# Nanobody mutations against a Bacillales sigma factor

The starting design was a 114-residue nanobody (VHH) set against a largely helical face of a Bacillales sigma factor, possibly a single domain of that protein. All structures and binding outcomes here are predictions from modelling, not measurements.

Target sequence: MNIKLGLVARAKAGDSDAFQMLIHQEKANLYKMAFVYTRNEDDALEVFQETVYKALISISTLKDDQYVTTWLTRVLINTSVQHRGSGLSFRGLV

Starting nanobody: QVQLVETGGGLVQPGGSLRLSCTASGFSSDIKAMTWYRQAPGKQRELVAVINIRNGITNYTDSVRGRFTISRDNTKNMVYLQMNSLKPEDTAVYYCNVNRTESWGQGTQVTVSS

Predicted starting complex, target first:
Amino acid sequence: MNIKLGLVARAKAGDSDAFQMLIHQEKANLYKMAFVYTRNEDDALEVFQETVYKALISISTLKDDQYVTTWLTRVLINTSVQHRGSGLSFRGLV
Amino acid sequence: QVQLVETGGGLVQPGGSLRLSCTASGFSSDIKAMTWYRQAPGKQRELVAVINIRNGITNYTDSVRGRFTISRDNTKNMVYLQMNSLKPEDTAVYYCNVNRTESWGQGTQVTVSS
Repeated sequence: MNIKLGLVARAKAGDSDAFQMLIHQEKANLYKMAFVYTRNEDDALEVFQETVYKALISISTLKDDQYVTTWLTRVLINTSVQHRGSGLSFRGLV
Repeated sequence: QVQLVETGGGLVQPGGSLRLSCTASGFSSDIKAMTWYRQAPGKQRELVAVINIRNGITNYTDSVRGRFTISRDNTKNMVYLQMNSLKPEDTAVYYCNVNRTESWGQGTQVTVSS
């Protein structure tokens, strides 16, 4: 519990190892959720990677560190919806 | 317009190293992040590494973690990808990008073969 809050604080301060550890702790659940929305393994990976990118850019905007899991989940869901809206992305074309 | 030029690719044996460079020009807005992607034949382009330009946070896809290092020259709009302990599955065309724009360079070919 307190370990995750410490990781969030360190990540917001620019600690790449802390950010990596935070994402690693959330990866399994985030990836499973991405698959639920995309129903395609390649698309789920793309959504997960976009979620990590967005989190890396904006984690400093997280007002209360204890909501990091809820925040990441919201970022992933919004990313999944945007991906479904562009479901014919460059990856979906042959 | 945005221009991205990747260099440093080549043919290398497994276990070898390469250093990729990316130059970026033509940007009218603040650069927030620079990224490396790769695309192997018949596969989707995938994220390899990202660096937040403002605070220096980096992240990597799991398959390259501990072997690849993304870095930036603080005085230039250049990003590097140091690739160590290369494996055949790292064979791909490597692309850099800025702020995940739709503009792409030609990429640089990395081939890892015994």

Residues are numbered sequentially along each chain, not by an antibody scheme. In CDR2, binder Ile57 lay against target Gly14, Phe19 and Leu56, Asn52 hydrogen-bonded to the target Leu56 backbone, and Gly56 and Thr58 bonded to target Ser16. Binder Ala33, Thr35 and Val50 surrounded target Tyr53. Salt bridges joined CDR3 Arg100 to target Glu50 and framework Asp62 to target Lys27.

Each mutant was made from, and compared with, the incumbent, the best design up to that point. All mutations are in the binder.

## Asn55Ser

Asn55Ser left the modelled interface essentially unchanged. Both small polar residues only grazed target Gly14 from this CDR2 position.

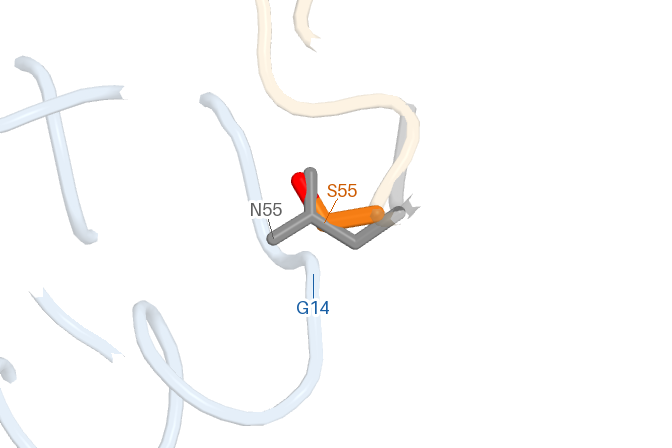
Asn55Ser near target Gly14, with the old side chain gray, the new one orange and target residues blue. Dashes in these pictures mark polar contacts in a single prediction; some don't hold up in repeat predictions, and the text doesn't count them.

## Asn99Leu + Arg100Asp

This CDR3 pair was expected to hurt badly, and the mutant could not be placed reliably. Asn99 had only brushed target Tyr53, whereas Arg100 had rested on it and paired with target Glu50. An aspartate might repel that glutamate, though the mutations were not separated.

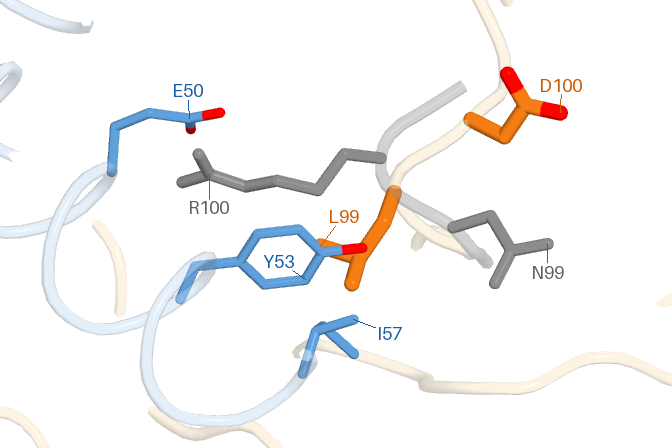
Asn99Leu + Arg100Asp laid onto the earlier pose, with target Glu50, Tyr53 and Ile57.

## Gly56Met + Asn99Val

With Gly56Met + Asn99Val, the modelled interface deteriorated sharply. Gly56 had made a backbone hydrogen bond to target Ser16, and Asn99 had contributed little contact. No dependable pose emerged to show which replacement was responsible.

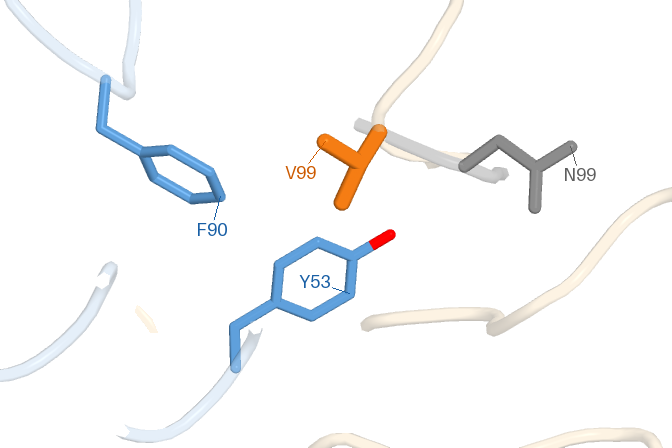
Asn99Val with target Tyr53 and Phe90.

## Gly56Asn

Gly56Asn was expected to make little difference. The backbone bond to target Ser16 faded to a light touch, while binder Ile57 gained packing there. Neither the glycine nor its bond appeared essential.

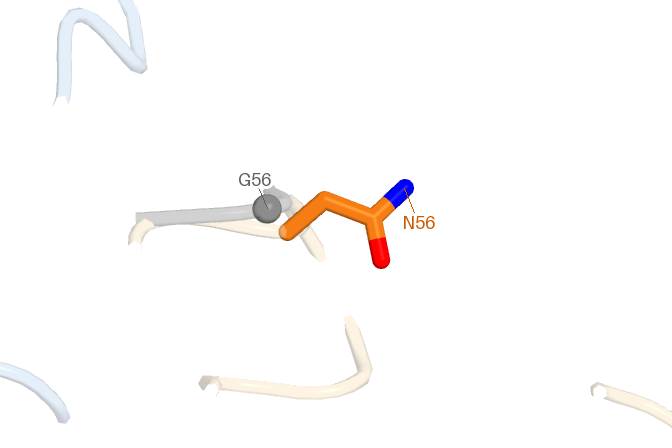
Gly56Asn, with no target residue close enough to draw.

## Ala33Tyr

The modelled interface deteriorated severely with Ala33Tyr, and the binding pose became uncertain. In CDR1, the alanine's methyl group had sat against target Tyr53, probably leaving no room for another aromatic ring.

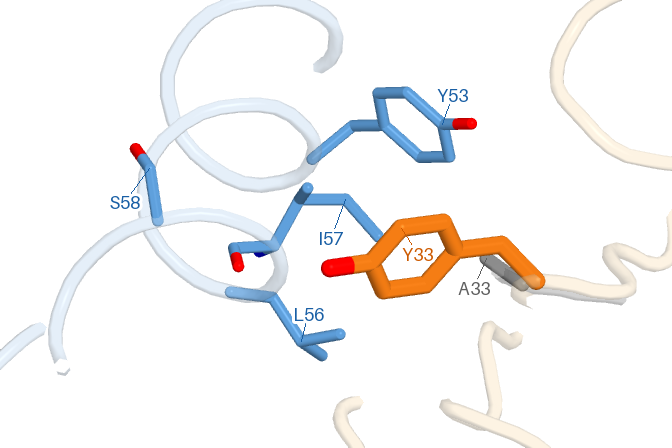
Ala33Tyr laid onto the earlier pose, with target Tyr53, Leu56, Ile57 and Ser58.

## Asn52Ser + Ile57Pro

Asn52Ser + Ile57Pro was expected to hurt, and gave no trustworthy pose. It replaced both the hydrogen-bond partner of target Leu56 and the side chain covering target Phe19. Proline may have distorted CDR2, but it was not tested alone.

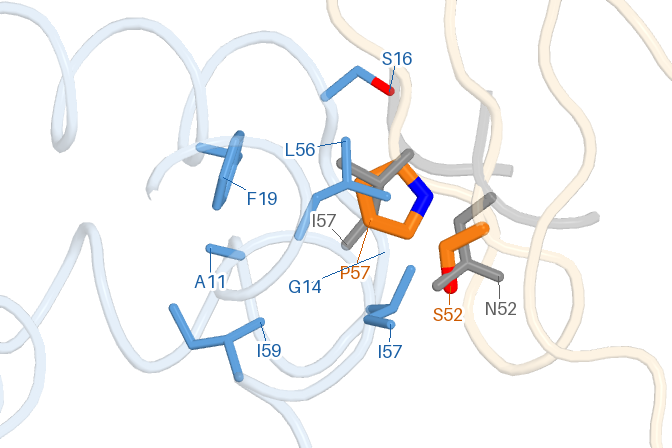
Asn52Ser + Ile57Pro with target Ala11, Gly14, Ser16, Phe19, Leu56, Ile57 and Ile59.

## Gly56Arg + Arg100Tyr

This pair was expected to hurt greatly, with the binder's placement left in doubt. Tyrosine could not reproduce the salt bridge to target Glu50, and arginine added bulk and charge near target Ser16. Either could have mattered.

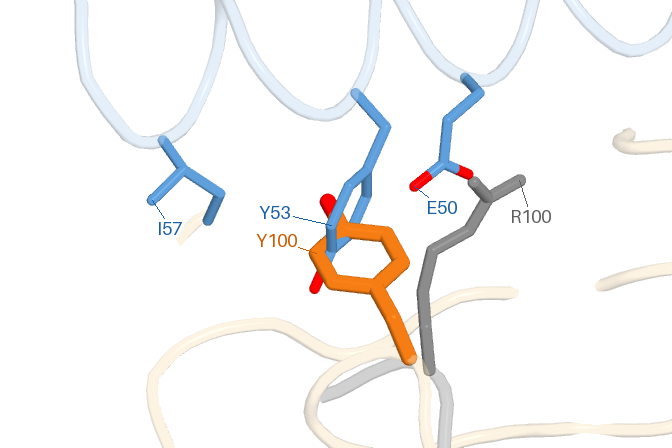
Arg100Tyr laid onto the earlier pose, with target Glu50, Tyr53 and Ile57.

## Ile57Leu

The modelled interface improved with Ile57Leu, which became the incumbent. Leucine kept the contacts with target Gly14, Phe19 and Leu56 and also reached Ala11 and Asp15. Branching farther from the backbone probably let it fit this partly hydrophobic patch better, outweighing binder Arg100's lost packing against target Glu50.

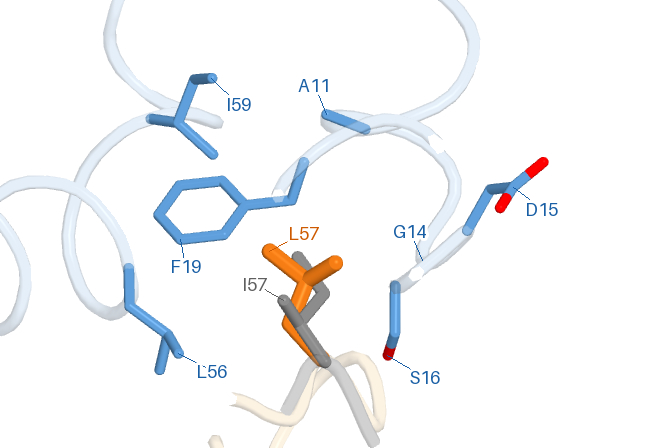
Ile57Leu with target Ala11, Gly14, Asp15, Ser16, Phe19, Leu56 and Ile59.

## Asn52Gly + Leu57Phe

Asn52Gly + Leu57Phe was expected to hurt. Glycine lost the hydrogen bond to target Leu56 and most of the packing on it. Phenylalanine kept leucine's partners and added target Ser16, while binder Asn55 and Thr58 gained bonds to the target's Leu56 backbone and Gln20, respectively. A gap at binder position 52 or a crowded ring at 57 may have offset those gains.

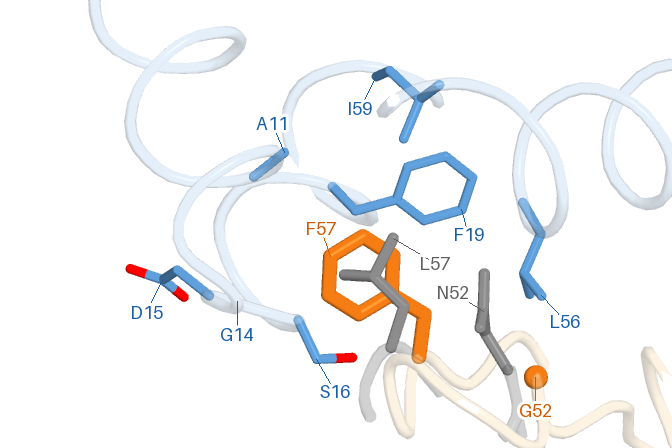
Asn52Gly + Leu57Phe with target Ala11, Gly14, Asp15, Ser16, Phe19, Leu56 and Ile59.

## Ile51Met + Leu57Ser

The modelled interface held roughly level with Ile51Met + Leu57Ser, so the incumbent stayed. Met51 lost a faint contact with target Leu56, and Ser57 retained only target Gly14. However, the pose shifted: binder Leu47 engaged target Gln49, and binder Asn52 met target Ile57, which may have compensated.

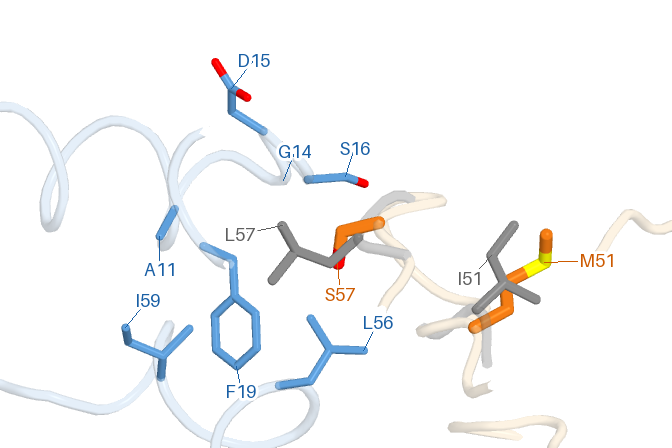
Ile51Met + Leu57Ser with target Ala11, Gly14, Asp15, Ser16, Phe19, Leu56 and Ile59.

## Asn55His + Thr58Met

Under Asn55His + Thr58Met, the modelled interface deteriorated. Histidine, like asparagine, only skimmed the target. Methionine kept the backbone bond to target Ser16 but traded threonine's side-chain hydrogen bond for packing, a plausible though unisolated cause.

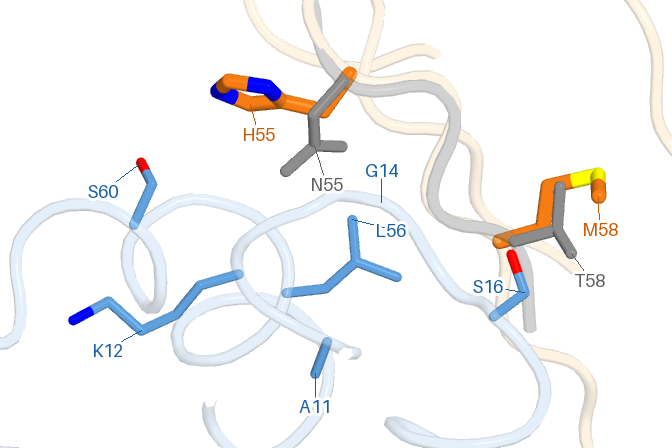
Asn55His + Thr58Met with target Ala11, Lys12, Gly14, Ser16, Leu56 and Ser60.

## Val50Thr + Asn52Ser

Val50Thr + Asn52Ser was expected to help, and both mutations were carried forward. Threonine, similar in shape to valine, stayed against target Tyr53 and Leu56. Serine gave up the bond to the target Leu56 backbone but packed against both Leu56 and target Ile57. Binder Asn55 took over that bond, and Asn59 also reached target Leu56. The shorter serine may have let CDR2 settle closer, although the gain belonged to the pair.

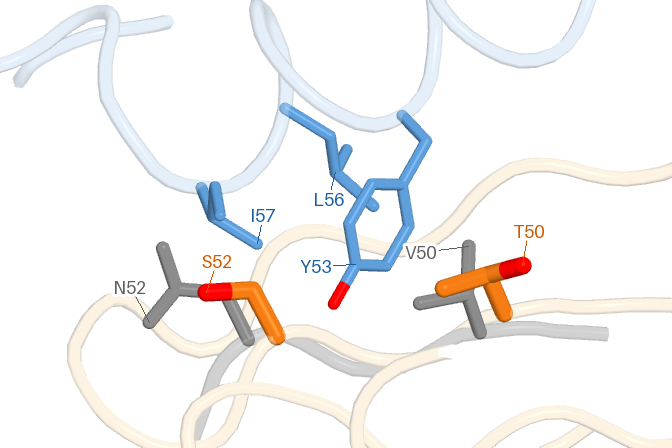
Val50Thr + Asn52Ser with target Tyr53, Leu56 and Ile57.

## Ser29Asp

Ser29Asp was expected neither to help nor to hurt, and was not kept. Neither residue made lasting contact with the target from this CDR1 position.

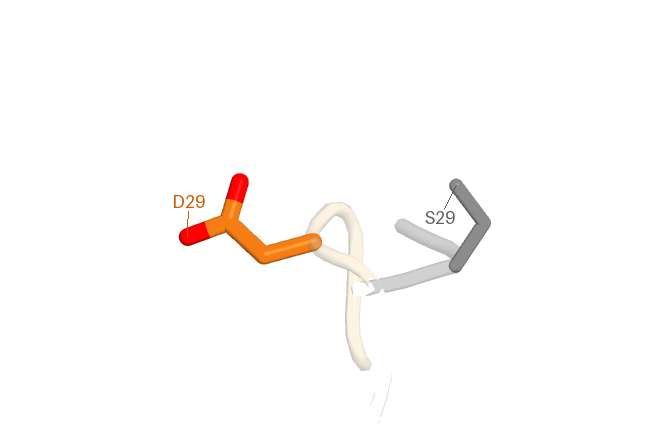
Ser29Asp, with the old binder laid onto the new pose and no target residue close enough to draw.

## Thr58Tyr + Arg100Ile

The modelled interface deteriorated steeply with Thr58Tyr + Arg100Ile. Tyrosine kept the backbone bond to target Ser16 but lost the side-chain one. Isoleucine lay against target Tyr53 and Phe90 but could not pair with Glu50, and binder Ser52 lost its packing on target Ile57. Added nonpolar contact apparently did not replace what was lost.

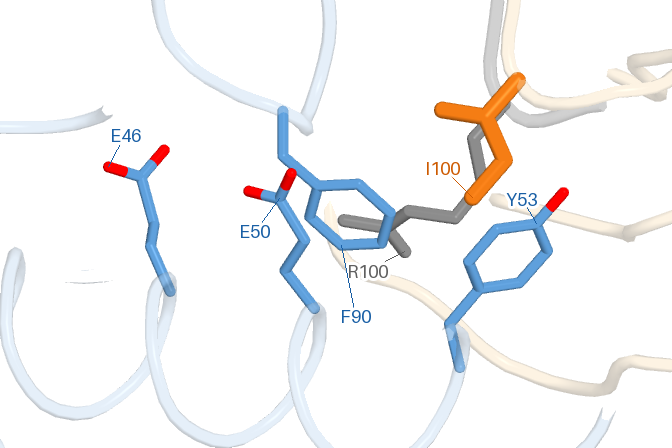
Arg100Ile with target Glu46, Glu50, Tyr53 and Phe90.

## Ser29Asp + Asn59Val

This pair was expected to help, and became the incumbent. Asp29 again made no steady contact and had been neutral alone, so Asn59Val was the likely source of the gain. In CDR2, valine kept target Phe19 and Leu56 and added Val52, a hydrophobic cluster that probably suited it better than an amide. Elsewhere, binder Leu47 met target Gln49, the Tyr60 backbone bonded to target Gln20, and Arg100 gained a salt bridge to target Glu46.

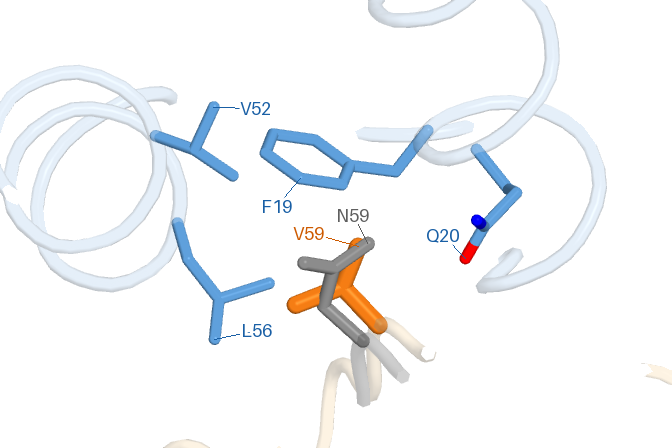
Asn59Val with target Phe19, Gln20, Val52 and Leu56.

## Ser52Asp + Leu57Ile

Ser52Asp + Leu57Ile was expected to hurt considerably. Isoleucine kept all of leucine's partners, but aspartate only brushed target Leu56 and Ile57. Binder Asn55 lost its bond to target Leu56, Val59 its packing there, and Arg100 its bridge to target Glu46, despite new framework bonds to target Asp42 and Gln49. A charge beside hydrophobic residues was a likely problem, although the pair also undid the favorable Ile57Leu.

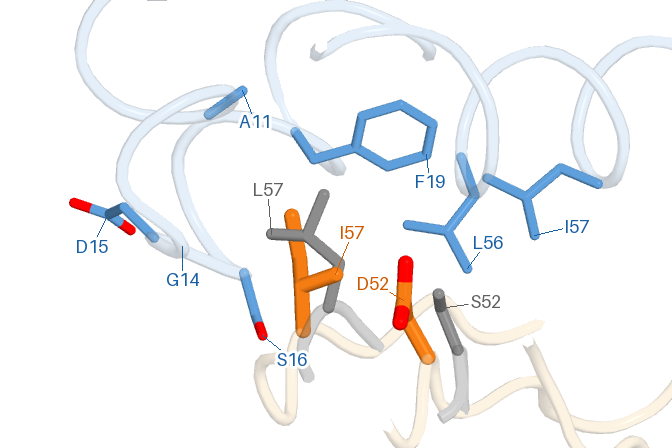
Ser52Asp + Leu57Ile with target Ala11, Gly14, Asp15, Ser16, Phe19, Leu56 and Ile57.

## The final design and what the target wants

The best design carried Ser29Asp + Val50Thr + Asn52Ser + Ile57Leu + Asn59Val. Its interface was modelled with confidence and was far better than that of the start.

Final nanobody: QVQLVETGGGLVQPGGSLRLSCTASGFSDDIKAMTWYRQAPGKQRELVATISIRNGLTVYTDSVRGRFTISRDNTKNMVYLQMNSLKPEDTAVYYCNVNRTESWGQGTQVTVSS

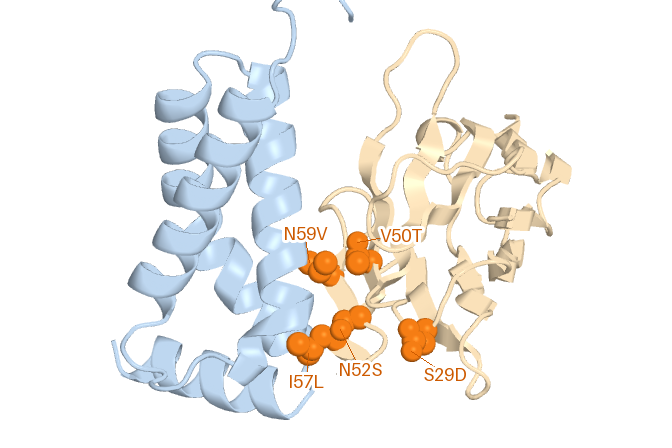
The final complex, with the target pale blue, the binder pale orange and mutated side chains as orange spheres.

The predictions favored a CDR2 fitted closely around target Phe19 and Leu56: leucine at binder position 57, valine at 59, and the small, uncharged Thr50 and Ser52 together, with Asn55 bonding to the target backbone. They also favored a small residue at binder position 33, against target Tyr53.

Around that core, the preferred designs kept binder Thr58 bonded to target Ser16, Arg100 paired with target Glu46 and Glu50, and Asp62 paired with target Lys27, though Asp62 was never varied. Every mutant that replaced Thr58 or Arg100 fared worse, always alongside another mutation.

The clearest thing to avoid was a bulky ring at binder position 33. On the weaker evidence of paired mutations, the predictions also disfavored glycine or aspartate at 52, proline or phenylalanine at 57, large residues at 58, and loss of the positive charge at 100.